# Fitting a minibinder to a peptidase S24-like protein

The surface this binder covers is a patch of beta strands, bordered by a short helix and several loops, on a peptidase S24-like protein from Eubacteriales. Threonine, valine, isoleucine and tyrosine side chains lie along the strands, with charged residues among and around them.

The target sequence is: MRNTSLEEELRSGKTCVSTTVGDSMEPMLRNRKDTIIIEPVHGRLKRYDLPLYRRPDGKYVLHRILHVKKNGYVICGDNRWWKENVPDEWIVGVVTEFYRGEEHIYITDRKYRLYVHLWCDFFWIRVLILRVKHILQRIKKK

The starting design is a minibinder of 64 residues: GPPLLSLFRLGDQIEVREGDTVADVLARNSERSPDDLRMQASAARLYFRVYRRRKREIEAAAAQ

Co-folded model of the target and the binder:
């Protein structure tokens, strides 16, 4: 059974350890550098949570909840400014801890919470920072 | 290994057997590039750290 999906494992109640892919959660979670620990979801999620969800086209997405709605969430990547409405049914898991390189971080850590609150609560500043970052990335080779 | 924890790399499940070391996991799951191998090694090390923590927690709860 080597082809078991993340969704199948999470819905069965297993914790999953996974590498990160993509830059949508930078600067906190870095493309192909960091490792996330994903737990099954029991109940409704909260603002600032980092759910793993699966879109109808089969893609897994790891973004952050900006606003809780009656039957879903408004979600946006930390490295993005466009928002998405995500229904409860797409949610397959939630990140509870991760490793930024060798640094072990729990979502309950005070420094992490400060980052998340500032980044989400000052969204227009995020957009400015991201515009500068993308310009610099075009000049500077990855 | 035990059914409580699963390891994934780039969306694909990586097989972990009881008694595996990081080297055993890497040998069984060869990589196409040096970057993928490094990422898999890091993830495997973290998987075993989390697995041992969870195992201790389960054992402590059972002893109560």
């Amino acid at each position: 059974m080597r082809n078991t999906s993340l969704e199948e494992e999470l819905r069965s109640g297993k914790t999953c350890v996974s590498t990160t892919v993509g830059d949508s959660m930078e600067p906190m979670l870095r493309n192909r550098k960091d490792t996330i620990i994903i737990e099954p979801v029991h109940g409704r999620l909260k603002r600032y949570d980092l759910p793993l969800y699966r879109r109808p086209d089969g893609k897994y997405v790891l973004h952050r909840i900006l606003h809780v709605k009656k039957n879903g969430y408004v979600i946006c990547g930390d490295n993005r400014w466009w928002k998405e409405n995500v229904p409860d049914e797409w949610i397959v898991g939630v990140v509870t801890e991760f490793y930024r390189g060798e640094e072990h971080i729990y979502i309950t850590d005070r420094k992490y919470r400060l980052y998340v609150h500032l980044w989400c609560d000052f969204f227009w500043i995020r957009v400015l920072i991201l515009r500068v970052k993308h310009i610099l990335q075009r000049i500077k080779k990855k | 290994g035990p059914p409580l924890l699963s390891l994934f790399r780039l969306g694909d499940q990586i097989e972990v057997r009881e008694g595996d070391t990081v080297a055993d996991v890497l040998a069984r799951n060869s990589e196409r590039s040096p970057d993928d191998l490094r990422m898999q090694a890091s993830a495997a090390r973290l998987y075993f750290r989390v697995y041992r923590r969870r195992k201790r927690e389960i054992e402590a709860a059972a002893a109560q």

Every structure and every change in binding described here is computed from a model of the interface, not measured. Each design makes one or more replacements in the running best, which at first is the starting design. Replacements are always in the binder.

Design 1. The predicted effect of E15P on binding, judged against the running best, is neutral. Proline removes a negative charge from a binder loop and restricts its backbone. The model cannot place the binder reliably with either residue, so there are no contacts to compare, and Glu15 stays.

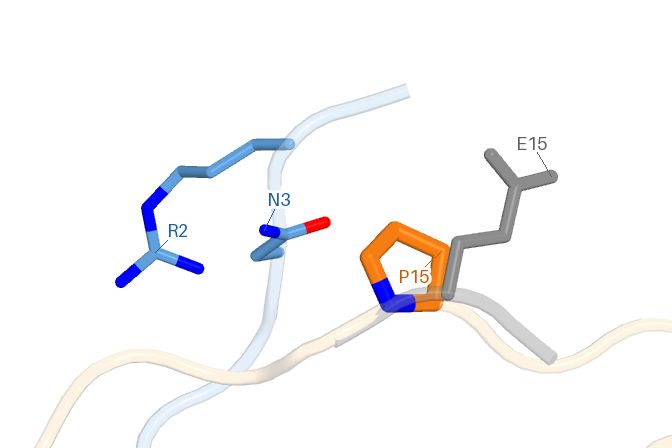
E15P near target Arg2 and Asn3, with the old side chain in gray, the new one in orange and the target's residues in blue. Throughout, dashed lines are the polar contacts of just the one model drawn; the discussion ignores those that don't recur across predictions.

Design 2. Relative to the running best, L10Q does not appreciably alter the modelled association with the target. The binder does now take up a defined position, in which the polar Gln10, in a loop, rests against target Val21 and makes a backbone hydrogen bond to target Thr19. That brings no clear advantage, and the replacement is set aside.

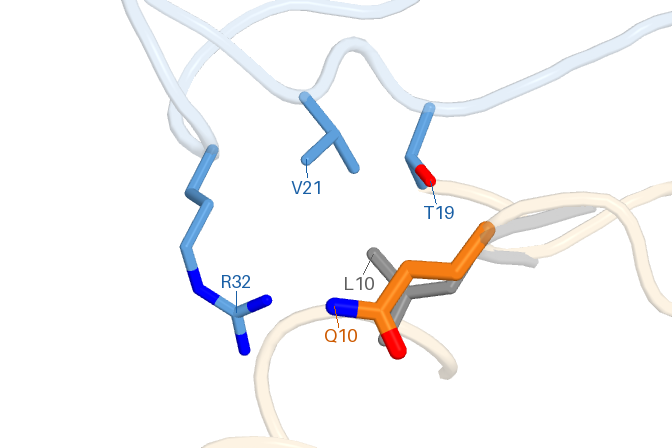
L10Q beside target Thr19, Val21 and Arg32.

Design 3. Here's the takeaway for F8R with Q13E: predicted binding deteriorates. An aromatic ring on the binder's first strand becomes a positive side chain, while a neutral loop amide becomes an acid. Neither this design nor the running best has a dependable bound structure, and this result alone cannot divide the blame.

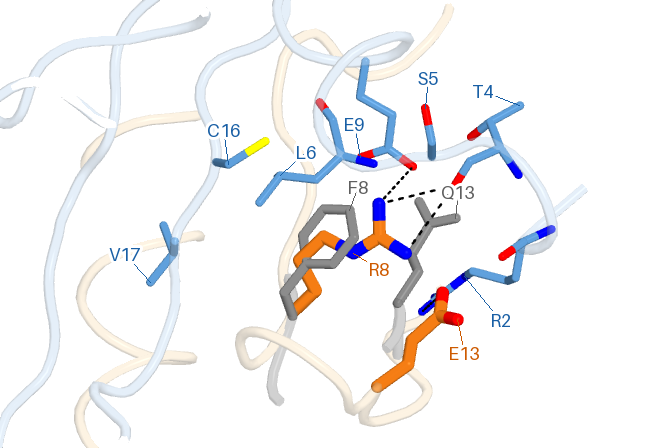
F8R and Q13E with target Arg2, Thr4, Ser5, Leu6, Glu9, Cys16 and Val17.

Design 4. With R49E and R53V, the binder is expected to bind the target less avidly. Its second helix gives up two positive charges for an acid and a small branched hydrophobe. Altered electrostatics or valine's poor fit to helices could be responsible, but the binder's placement is too uncertain to tell. Both arginines stay.

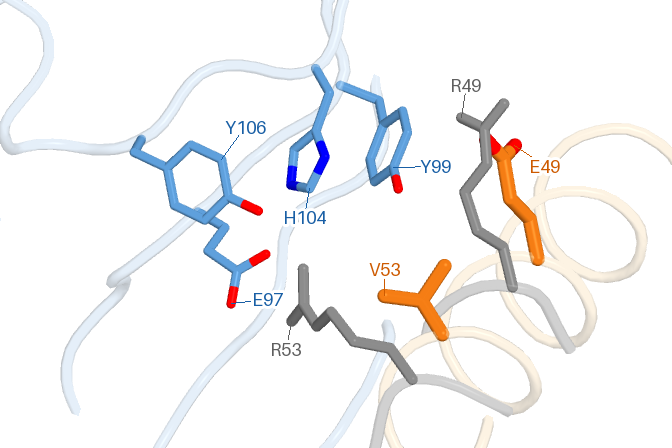
R49E and R53V near target Glu97, Tyr99, His104 and Tyr106.

Design 5. Against the running best, the variant carrying F8M and A43L loses on predicted affinity. Flexible methionine replaces the ring on the first strand, and leucine adds bulk to the second helix. No trustworthy contacts are available to explain the loss, which could come from either replacement or both.

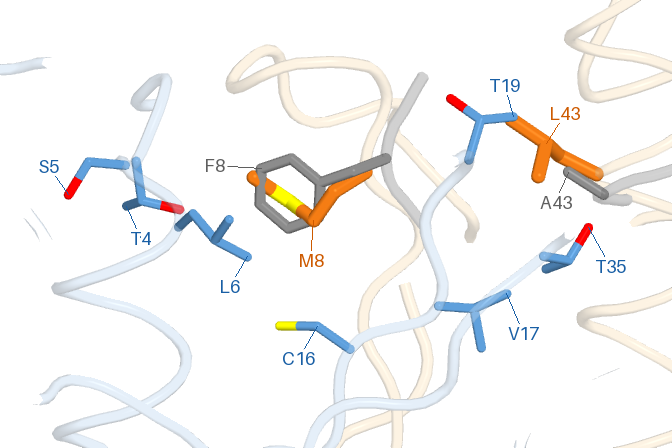
F8M and A43L with target Thr4, Ser5, Leu6, Cys16, Val17, Thr19 and Thr35.

Design 6. The effect of Y47I on computed binding is a reduction. Isoleucine is shorter than tyrosine and branches close to the backbone, so it may fill this spot on the second helix less well. That is an inference from chemistry alone, since the binder finds no settled position before or after. Tyr47 stays.

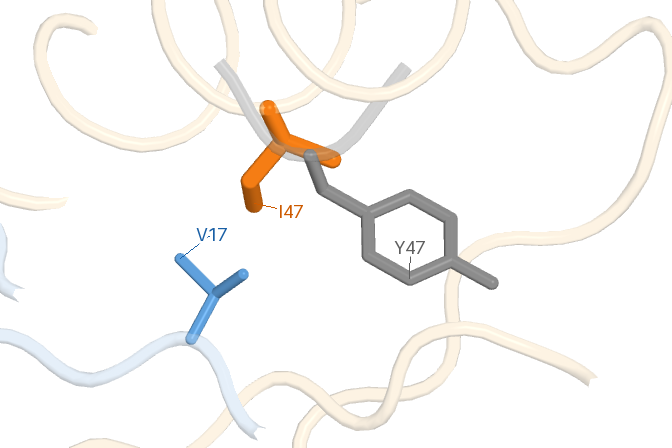
Y47I beside target Val17.

Design 7. Relative to the running best, Q13E on its own weakens the predicted association. Glutamate is nearly the same shape as glutamine, which suggests that this loop position dislikes the charge or misses the amide's hydrogen bond donor, though no reliable structure confirms it. Q13E could therefore account for the loss in design 3, leaving the effect of F8R unknown.

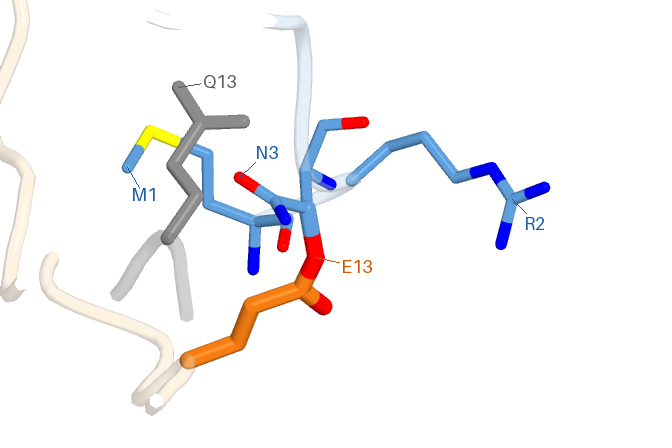
Q13E near target Met1, Arg2 and Asn3, with the old binder laid onto the new pose.

Design 8. Here's the takeaway for L4R: predicted binding improves. With Leu4 on its first strand, the binder has no well-defined placement. Arg4 lies against target Lys14, hydrogen bonds to the backbone of target Ser12, and pairs its own backbone with that of target Thr15. A long side chain tipped with hydrogen bond donors plausibly helps hold the strand in register, in a way leucine cannot. This becomes the running best.

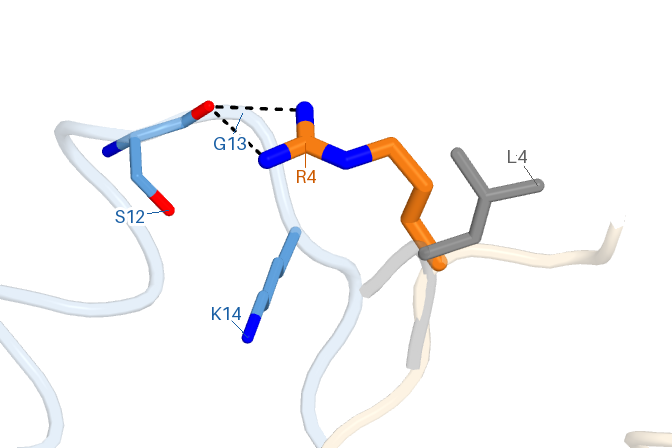
L4R beside target Ser12, Gly13 and Lys14.

Design 9. With L10N, the model expects the binder to bind far more avidly. In the loop, Leu10 touches target Val21 and makes a backbone hydrogen bond to target Thr19, whereas Asn10 shows only the Val21 contact. The contacts do not explain so large a gain. Asparagine may suit the loop's shape; the longer glutamine is neutral in design 2, although that design lacks Arg4. L10N is carried forward.

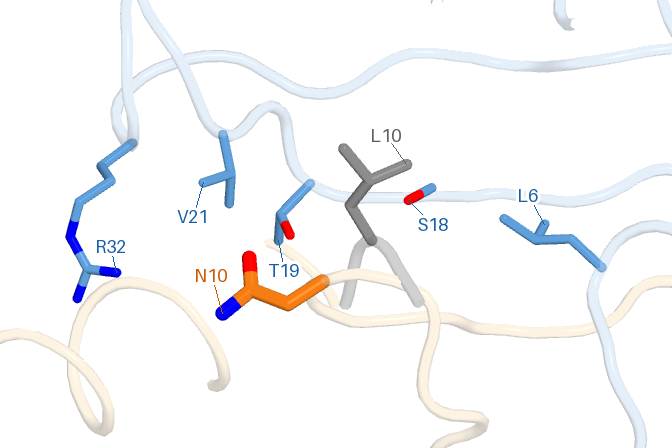
L10N with target Leu6, Ser18, Thr19, Val21 and Arg32.

Design 10. Against the running best, the R9H variant wins on predicted affinity. Arg9, on the first strand, only grazes target Thr19, while His9 sits against it and forms a hydrogen bond. The compact ring seems better matched to a small hydroxyl-bearing neighbor. Elsewhere, binder Asp35 gains a salt bridge with target Arg32, which may also help. R9H joins L4R and L10N in the running best.

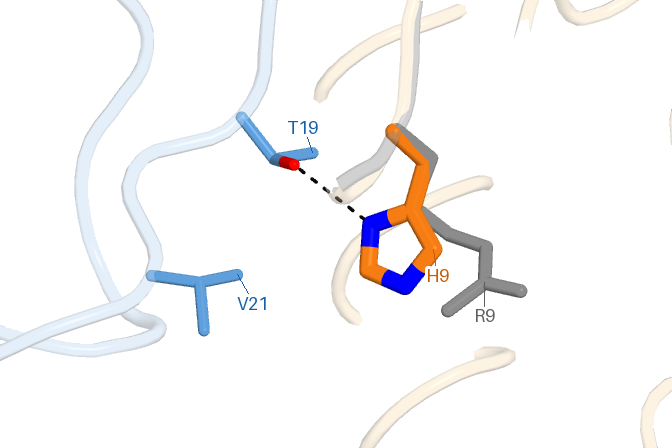
R9H beside target Thr19 and Val21.

Design 11. The combined effect of R4D and H9T is a reduction in predicted binding. Asp4 keeps the contact with target Lys14 and the backbone pairing with Thr15, but loses the hydrogen bond to Ser12. Thr9 still touches target Thr19 without hydrogen bonding to it. Binder Asn10 and Asp35 also lose their respective target partners, Val21 and Arg32. Both new side chains may be too short to do the old jobs, but their effects cannot be separated, and neither is kept.

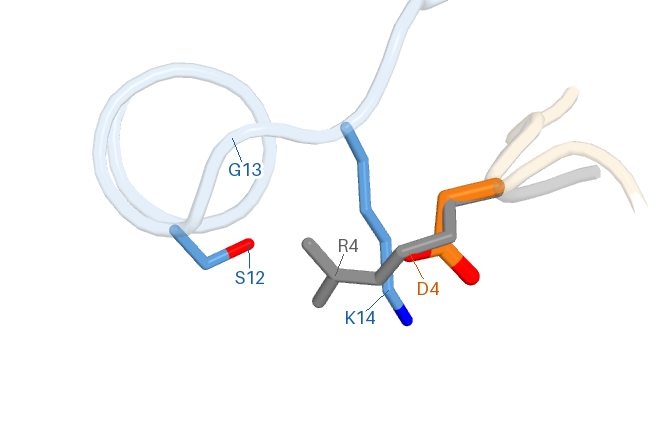
R4D beside target Ser12, Gly13 and Lys14.

Design 12. Relative to the running best, L5Y with F8I greatly weakens the modelled association. Beforehand, Leu5 lies against target Thr15 and Val17. Phe8 contacts target Ser5, Leu6, Glu9, Cys16 and Ser18, and its backbone pairs with Val17 and Thr19. Afterward, the binder can no longer be placed with confidence. A bulkier residue at position 5, a beta-branched one at position 8, or the two together may disrupt the strand pairing.

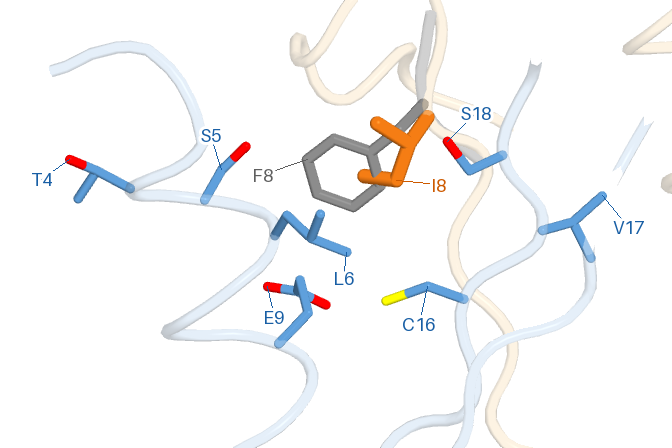
F8I among target Thr4, Ser5, Leu6, Glu9, Cys16, Val17 and Ser18.

Design 13. Here's the takeaway for S42R: computed binding holds steady. Ser42, on the second helix, just brushes target Glu102. Arg42 instead lies along target Lys33 and hydrogen bonds to its backbone, while binder Met39 loses its contact with target Thr19. The gain and the loss may roughly cancel, and Ser42 stays.

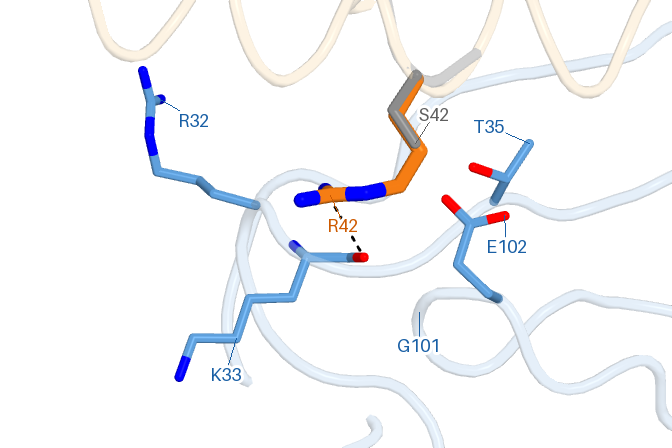
S42R with target Arg32, Lys33, Thr35, Gly101 and Glu102.

Design 14. With Y47E, the binder is predicted to bind far less avidly. Tyr47 reaches from the second helix to target Val17, and with glutamate there the model finds no convincing bound arrangement. Pressing a charge against a nonpolar side chain is probably costly. Since isoleucine also loses in design 6, hydrophobicity alone seems insufficient, and the ring's size or shape may matter.

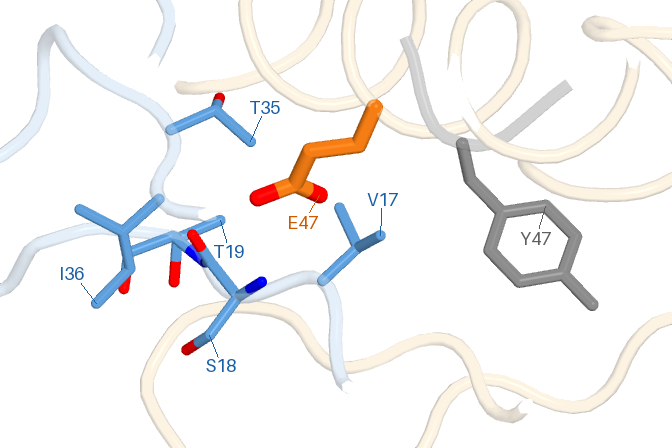
Y47E near target Val17, Ser18, Thr19, Thr35 and Ile36, with the variant laid onto the earlier design's pose.

Design 15. Against the running best, the variant with Q40L and L46A wins on computed affinity. Both lie on the second helix. Position 40 has no lasting contact with the target as either residue, and Ala46 touches target Thr35 and Tyr99, as Leu46 does. Binder Leu5 loses its contact with target Val17, so the contacts offer no obvious reason for the gain. Alanine may let the helix sit more comfortably, or Leu40 may steady the binder's fold. Both are carried forward.

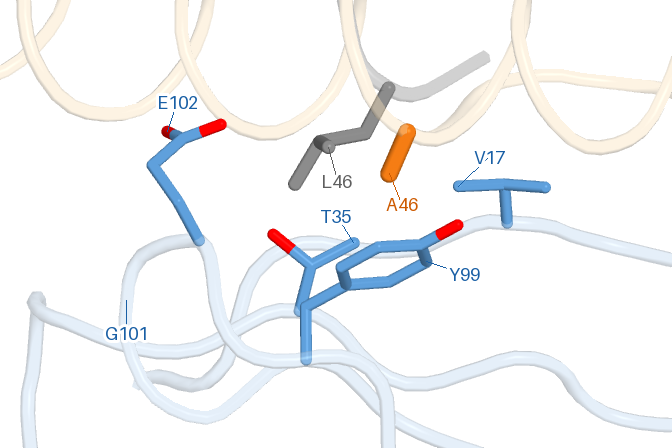
L46A with target Val17, Thr35, Tyr99, Gly101 and Glu102.

Design 16. The predicted effect of F8S on binding, judged against the running best, is neutral. Ser8 keeps the backbone pairing with target Val17 and Thr19 and still touches Ser18, but gives up phenylalanine's contacts with Thr4, Ser5, Leu6, Glu9 and Cys16. Hydrogen bonds from binder Ser6 to target Glu9 and from binder Gln13 to the backbone of target Thr4 also disappear. The backbone may thus matter more here than the ring, and the earlier losses involving position 8 all include a second replacement. Phe8 stays.

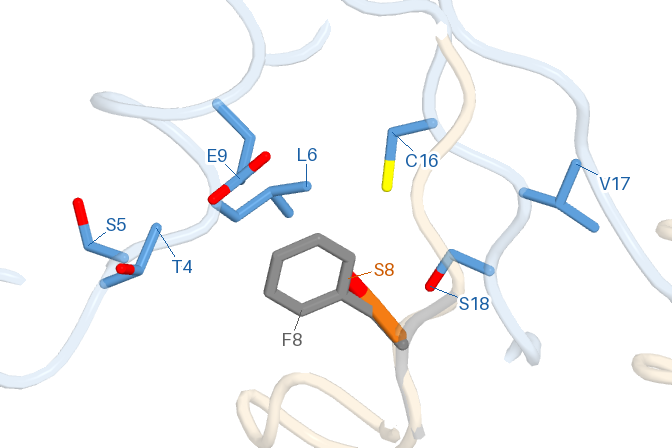
F8S among target Thr4, Ser5, Leu6, Glu9, Cys16, Val17 and Ser18.

The overall best is design 15, which carries L4R, R9H, L10N, Q40L and L46A. It is predicted to bind far better than the starting design, and its interface is modelled with confidence.

Its sequence is: GPPRLSLFHNGDQIEVREGDTVADVLARNSERSPDDLRMLASAARAYFRVYRRRKREIEAAAAQ

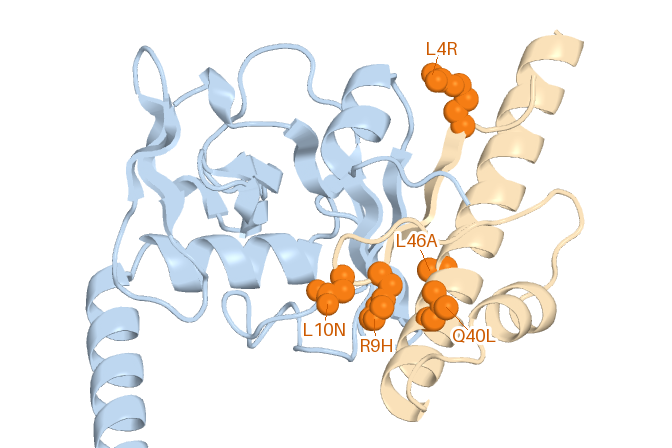
The whole final complex, with the target in pale blue, the binder in pale orange and the side chains that differ from the start as orange spheres.

What the predictions favor against this target is, first, a binder strand that pairs backbone to backbone with target Thr15, Val17 and Thr19 through binder positions 4, 6 and 8. Polar side chains do well at its ends: a long hydrogen bond donor, arginine, at position 4 to reach the backbone of target Ser12, histidine at 9 for target Thr19, and asparagine at 10 beside target Val21. Position 8 accepts either phenylalanine or serine.

On the second helix, the predictions favor tyrosine at position 47 against target Val17, and a small alanine at 46 together with leucine at 40. Complementary charges surround these residues in the final model, though none is tested alone. Binder Asp35 and Asp36 meet target Arg32, binder Arg45 and Arg49 meet target Glu102, and binder Arg53 and Arg54 meet target Glu97, with Arg54 also reaching target Glu39.

The predictions argue against an acid at binder position 13, against isoleucine or especially glutamate at 47, and against the pairs R49E with R53V, R4D with H9T, F8M with A43L, and L5Y with F8I. They also caution against judging a replacement by its contacts alone, since predicted binding can hold steady or improve even as contacts disappear.